# Editing a nanobody against a Pseudomonas cupin domain

The target is an (S)-ureidoglycine aminohydrolase cupin domain-containing protein from Pseudomonas, possibly just one domain of it. All structures and binding outcomes here come from computation, with nothing measured.

Target: MRKSAPNFAPRYTFTSPTPVGQPLGEPVALTRTAAHRPLADGNGVTGIWECTPGRFRRQVEQAEYSYIVSGEGRFTPDEGQAVEFRAGDALYFAAATQGTWDIRQTVRKTYLIFD

Starting nanobody: QVQLVESGGGLVQAGGSLRLSCAVSGRTDSVYSVGWFRQAPGKEREFVAGISLRVRLTYVADSAKGRFTISRDNAKNSVYLQMDSLKPEDTALYYCAARTQPARDFYSSADEYDYWGQGTQVTVSS

Backbone model:
Amino acid sequence: MRKSAPNFAPRYTFTSPTPVGQPLGEPVALTRTAAHRPLADGNGVTGIWECTPGRFRRQVEQAEYSYIVSGEGRFTPDEGQAVEFRAGDALYFAAATQGTWDIRQTVRKTYLIFD
Amino acid sequence: QVQLVESGGGLVQAGGSLRLSCAVSGRTDSVYSVGWFRQAPGKEREFVAGISLRVRLTYVADSAKGRFTISRDNAKNSVYLQMDSLKPEDTALYYCAARTQPARDFYSSADEYDYWGQGTQVTVSS
Repeated sequence: MRKSAPNFAPRYTFTSPTPVGQPLGEPVALTRTAAHRPLADGNGVTGIWECTPGRFRRQVEQAEYSYIVSGEGRFTPDEGQAVEFRAGDALYFAAATQGTWDIRQTVRKTYLIFD
Repeated sequence: QVQLVESGGGLVQAGGSLRLSCAVSGRTDSVYSVGWFRQAPGKEREFVAGISLRVRLTYVADSAKGRFTISRDNAKNSVYLQMDSLKPEDTALYYCAARTQPARDFYSSADEYDYWGQGTQVTVSS
């Protein structure tokens, strides 16, 4: 019997890039998402997010855990300390977080949004 | 199974005020947020304001900032859009919509909302 190893690498179809909703000057960051999937409990989602360089406002309704696959930047919450991040870092956002992203190199991250 | 019914639209002179109401019924415990959108003839729907029903978080589009305020009354399962300093450019059919899925990207994207009301007409005369 001859085995063949199937390729199970997932293919990602990203959305068309879209400008962020609340840019702070130039350049205006563009975002796109892929692999959006509901969690089994129905109260969360996971997926992949990409964002080009720029500064912009962000509101996070539910808690979010994210892993930075590539790129770098800073997130400054309206309340609390700014967080520098780069590839290999994990970020946690509490529910109802508001703040400012400053993306310096295109970020790709995986996210888990949950209660 | 979420139903939304808008009310409070009408004809008003420029500079005037209106208060829109969105009554939410059905499985209201499944609703994460309610948004107000508007659509003028020949244009795409445009986000106006949104409110979370789970946390203290609101989001108002730039075109409405300082003039419109969104609020909720959980006892009545209702969301309100107070519209002040109205301009002829605000003339549109106003829809409320409910999001019953976690947010992916923006609260302002119509694609995030899965239940919609029929709309209430707002007409602002000069």

Numbering runs sequentially along each chain, without an antibody scheme.

The nanobody starts with all three binding loops, or CDRs, on the target. Binder Ser52, Leu57, Arg99 and Tyr107 gather around target Glu61, while binder Arg54 forms a salt bridge with target Asp115. Each step edits the working design, the best so far, and is compared with it.

## 1. Position 102 in CDR3

Suppose the binder gets Pro102Arg. What happens to binding?

Prediction: It probably weakens. Proline rests against target Asn43, Gly44 and Val45. Arginine adds hydrogen bonds and a salt bridge to target Asp115, but the pose shifts and binder Arg54 loses its own bridge to that residue. Compact, rigid proline may suit this surface better.

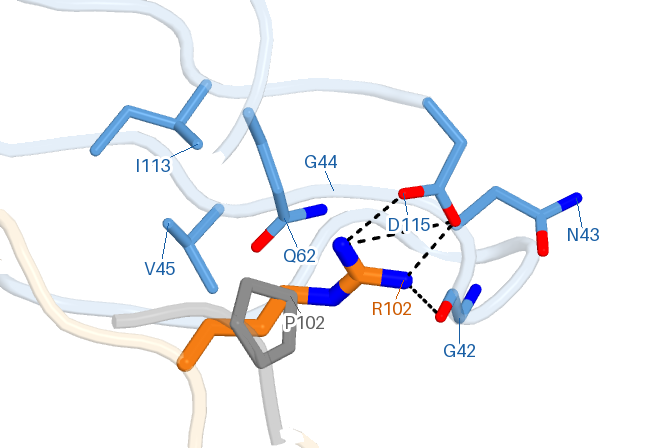
Pro102Arg near target Asn43, Val45 and Asp115, with the old side chain gray, the new one orange and target residues blue. The close-ups each come from a single predicted structure, whose polar contacts are dashed; the text counts only contacts that most of the models share.

## 2. Position 104 in CDR3

Tighter or looser after Arg104Ile?

Prediction: Neither, really. Arginine lies against target His36, whereas isoleucine settles on target Trp49, Arg58, Tyr111 and Ile113. This largely hydrophobic packing may be offset by contacts lost at binder Phe106 and Tyr107. The working design stays.

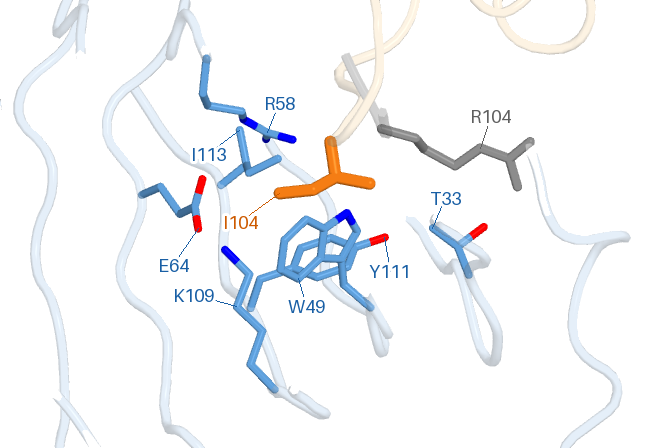
Arg104Ile beside target Trp49, Tyr111 and Ile113.

## 3. Position 52 in CDR2

Does Ser52Asn at least match the working design?

Prediction: No, it falls short. Both residues hydrogen-bond to target Glu61, but only serine also packs against it here. Binder Val55 and Leu57 each lose a contact, suggesting the larger amide unsettles the loop.

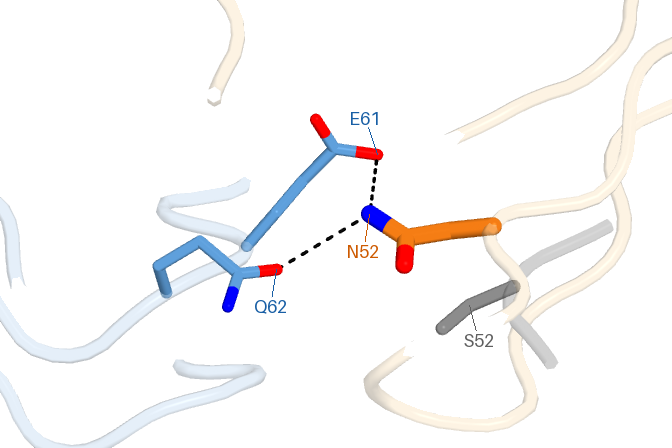
Ser52Asn beside target Glu61 and Gln62.

## 4. Positions 57, 99 and 104

What would Leu57Asn/Arg99Tyr/Arg104Thr do to binding?

Prediction: It would probably weaken sharply. The edits remove a leucine lying across target Gln59, Glu61 and Gln98, a salt bridge to Glu61, and the arginine against His36. No reliable pose emerges, and no single edit can be blamed.

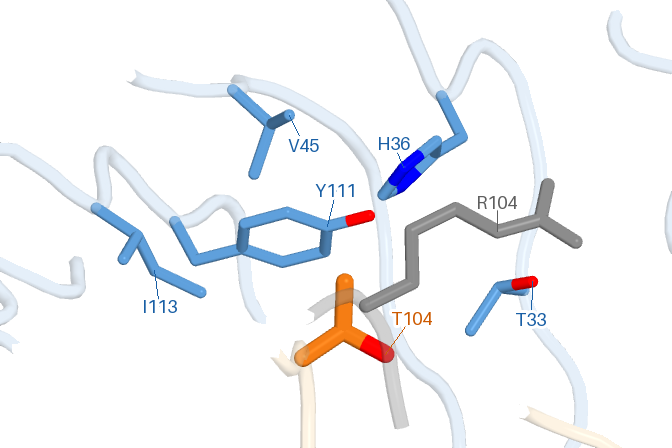
Arg104Thr near target His36, Tyr111 and Ile113.

## 5. Position 107 in CDR3

Does Tyr107Trp tighten or loosen binding?

Prediction: It loosens it. Tyrosine touches target Gln59 and Glu61, hydrogen-bonding to the latter's backbone. Tryptophan lacks the hydroxyl and keeps only the Glu61 packing, apparently a poor trade in this setting.

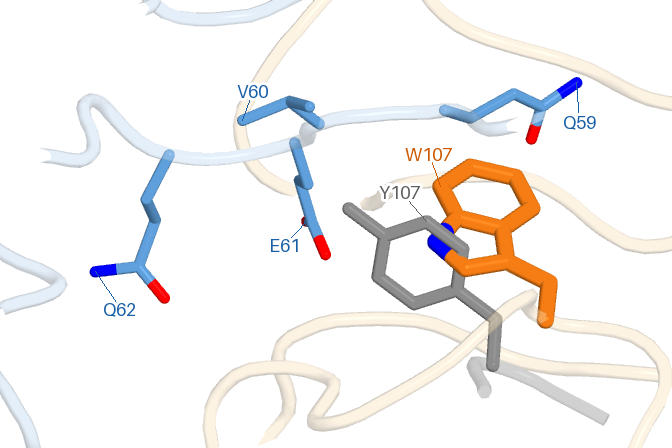
Tyr107Trp beside target Gln59 and Glu61.

## 6. Position 106 in CDR3

Can Phe106Tyr keep up with the working design?

Prediction: No, it falls far short. Phenylalanine sits against hydrophobic target Val20, where an added hydroxyl may be unwelcome. The variant has no dependable pose, so contacts cannot confirm this.

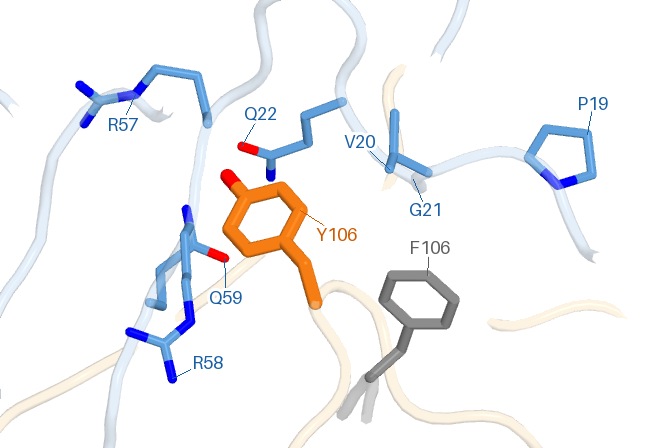
Phe106Tyr, overlaid on the earlier design's pose, near target Val20, Gly21 and Gln22.

## 7. Position 104 in CDR3

Suppose we introduce Arg104Ser. How does binding respond?

Prediction: It likely weakens. The arginine against target His36 is gone, and the binder's placement becomes uncertain. Serine may be too small to pack as arginine or isoleucine does.

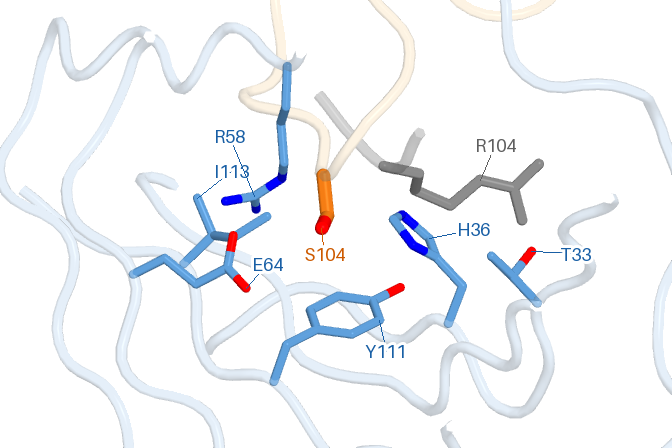
Arg104Ser, overlaid on the earlier design's pose, near target His36, Tyr111 and Ile113.

## 8. Position 104 in CDR3

Tighter or looser with Arg104His?

Prediction: Tighter. Histidine leaves arginine's spot by target His36 to pack against target Trp49, Tyr111 and Ile113. It sacrifices the same neighboring contacts as isoleucine, but its ring also hydrogen-bonds to target Trp49 and Lys109. Combining packing with polar bonds plausibly makes the difference, and His104 joins the working design.

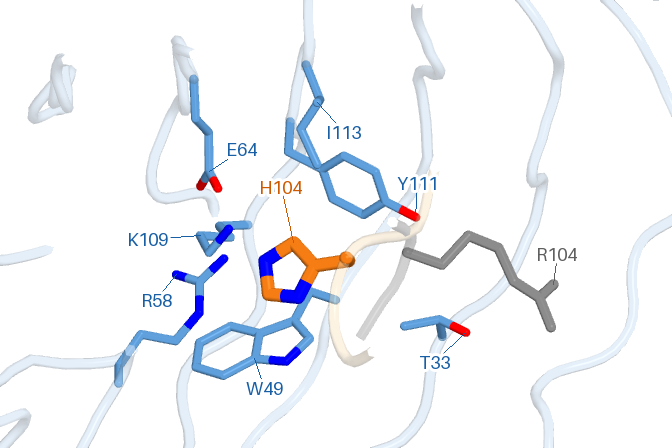
Arg104His among target Trp49, Lys109, Tyr111 and Ile113.

## 9. Position 99 in CDR3

Is Arg99Gly at least as good as the new working design?

Prediction: No, it is far weaker. Arginine pairs with negatively charged target Glu61, while glycine makes no lasting contact. Hydrogen bonds gained elsewhere apparently cannot replace that salt bridge.

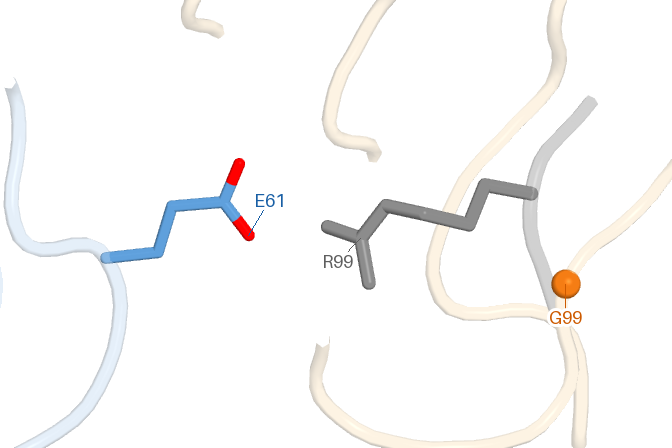
Arg99Gly near target Glu61.

## 10. Position 55 in CDR2

What happens to binding if we make Val55Gly?

Prediction: It likely drops steeply. Valine nestles against target Glu61 and Ala96, whereas glycine only grazes Glu61. The pose moves and binder Arg99 loses its salt bridge, so valine's bulk may brace the surrounding contacts.

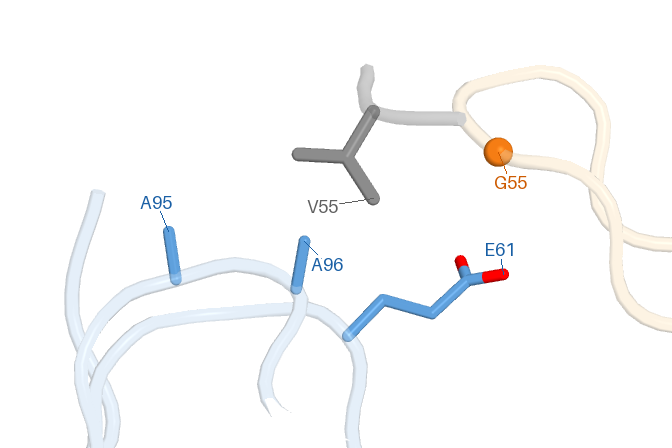
Val55Gly beside target Glu61 and Ala96.

## 11. Position 52 in CDR2

With His104 in place, is binding tighter or looser after Ser52Asn?

Prediction: Looser. Asparagine now keeps both of serine's interactions with target Glu61 and adds a hydrogen bond to target Gln62. The contacts do not explain the decline, but serine is preferred in both settings.

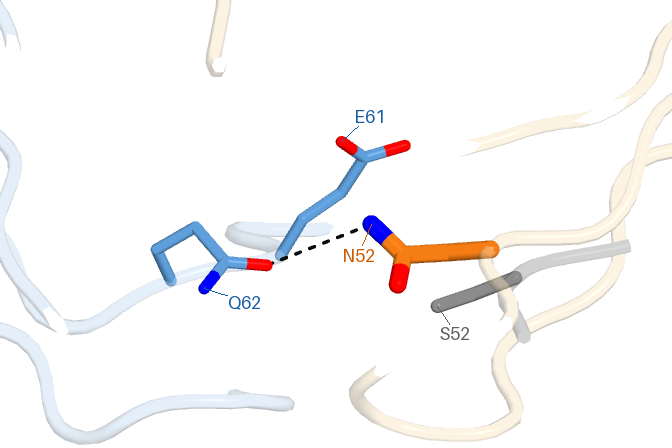
Ser52Asn next to target Glu61 and Gln62.

## 12. Position 104 in CDR3

Does His104Asn hold its own against the working design?

Prediction: No, it trails. Asparagine still packs on target Trp49 and Tyr111 and bonds to Lys109, but loses the Trp49 hydrogen bond and the Ile113 contact. The amide seems to fill this patch less completely than the ring.

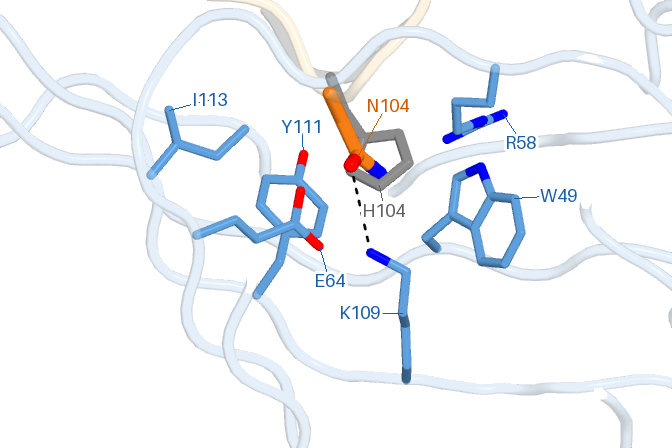
His104Asn among target Trp49, Lys109, Tyr111 and Ile113.

## 13. Positions 32, 57 and 59

Suppose Tyr32Phe/Leu57Gly/Tyr59Lys go in together. What follows?

Prediction: Binding probably becomes much weaker. Binder Tyr32 loses the hydroxyl that can bond to target Asn43, and binder Tyr59 gives up only glancing contacts. Glycine removes leucine's broad packing on target Gln59, Glu61, Ala96 and Gln98. That loss is a plausible suspect, but the edits are inseparable and no trustworthy pose remains.

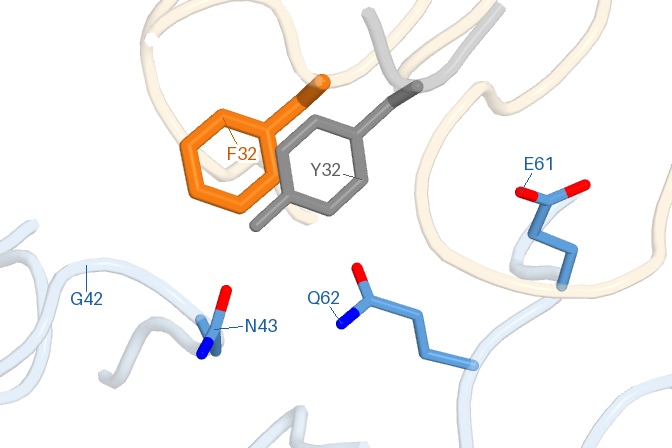
Tyr32Phe near target Asn43, Glu61 and Gln62.

## 14. Position 33 in CDR1

Tighter or looser after Ser33Lys?

Prediction: Looser. Serine hardly reaches target Glu61, while lysine packs against it and forms a salt bridge. The contacts leave the result unexplained, though binder Arg99 already pairs with that charge and a second partner may add little.

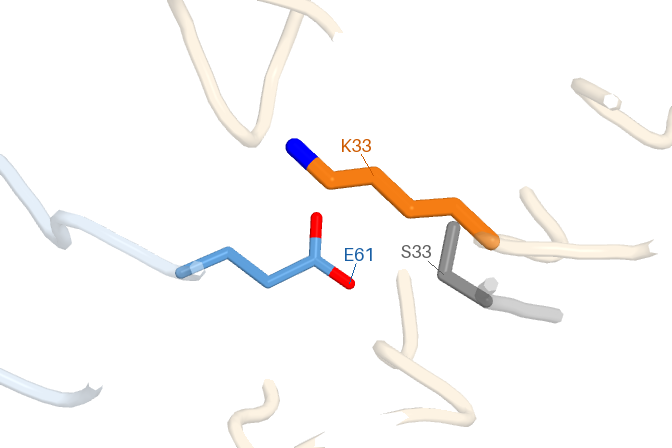
Ser33Lys beside target Glu61.

## 15. Position 107 in CDR3

Does Tyr107Trp, now alongside His104, match the working design?

Prediction: Yes, and surpasses it. Tyrosine here only packs against target Gln59. Tryptophan hydrogen-bonds to that residue, as does the backbone of binder Thr58. Tyrosine's bond to target Glu61 disappeared when His104 arrived, so replacing it probably costs less than in step 5. Trp107 is carried forward.

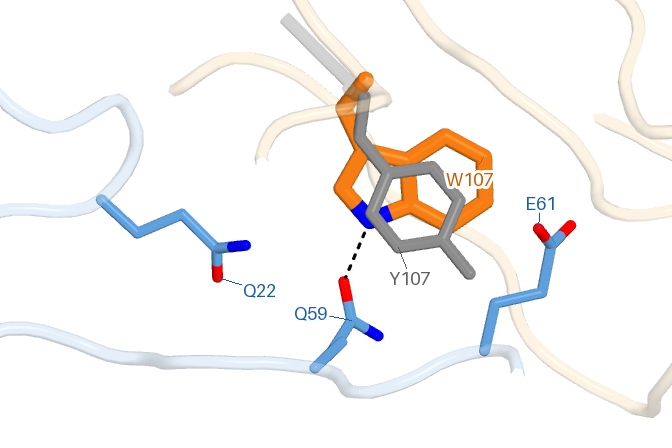
Tyr107Trp near target Gln22, Gln59 and Glu61.

## 16. Positions 32, 59 and 108

How would binding change with Tyr32Leu/Tyr59Arg/Ser108Asp?

Prediction: It would likely improve. In CDR1, Leu32 gives up tyrosine's contacts with target Asn43 and Gln62 and merely brushes Glu61. In CDR2, Arg59 trades tyrosine's bond to the target Gly21 backbone for bonds to target Gln22 and Gln59, whose amides suit a long hydrogen-bond donor. In CDR3, Asp108 skims target Gly21, where serine had no steady contact. Binder Trp107 now bonds to the backbone of target Gln59. All three edits are kept, and none can take the credit alone.

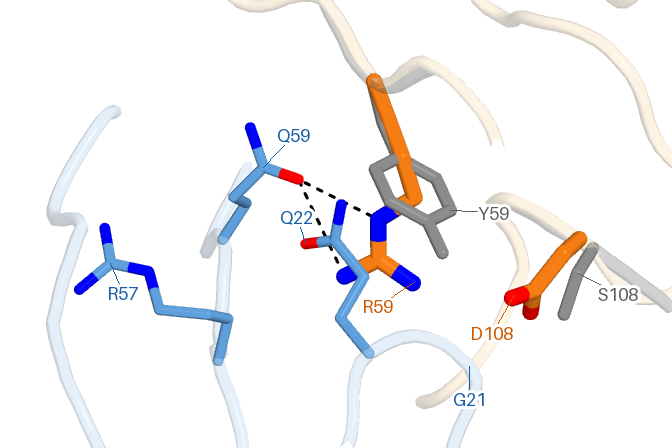
Tyr59Arg and Ser108Asp near target Gly21, Gln22 and Gln59.

## The resulting design

The best design overall carries Tyr32Leu/Tyr59Arg/Arg104His/Tyr107Trp/Ser108Asp. It is predicted to bind far better than the start, with a confidently modelled interface.

Final nanobody: QVQLVESGGGLVQAGGSLRLSCAVSGRTDSVLSVGWFRQAPGKEREFVAGISLRVRLTRVADSAKGRFTISRDNAKNSVYLQMDSLKPEDTALYYCAARTQPAHDFWDSADEYDYWGQGTQVTVSS

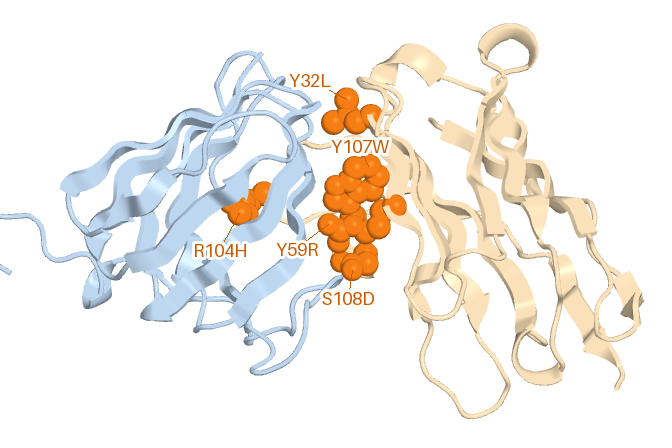
The final complex, with the target pale blue, the binder pale orange and side chains that differ from the start as orange spheres.

## What this target wants

Around target Glu61, the predictions favor a positive partner at binder Arg99, a small hydrogen-bonding residue at Ser52 and hydrophobic bulk at Val55. Binder Leu57 extends the packing nearby, though it is never edited alone.

At the target's Trp49, Tyr111 and Ile113 patch, they favor a side chain that both packs and hydrogen-bonds, with binder His104 the best tried. Target Gln59 takes hydrogen bonds from binder Trp107, favored once His104 is present, and from binder Arg59, supported only as part of a combination. Binder Pro102 and Phe106 are best left alone on this evidence, and binder Arg54 and Asp105 supply salt bridges to target Asp115 and Arg58.

On the binder, the predictions argue against glycine at 55 or 99, asparagine at 52, small polar residues at 104, tyrosine at 106, and added positive charge at 33 or 102, even when that charge makes a new salt bridge.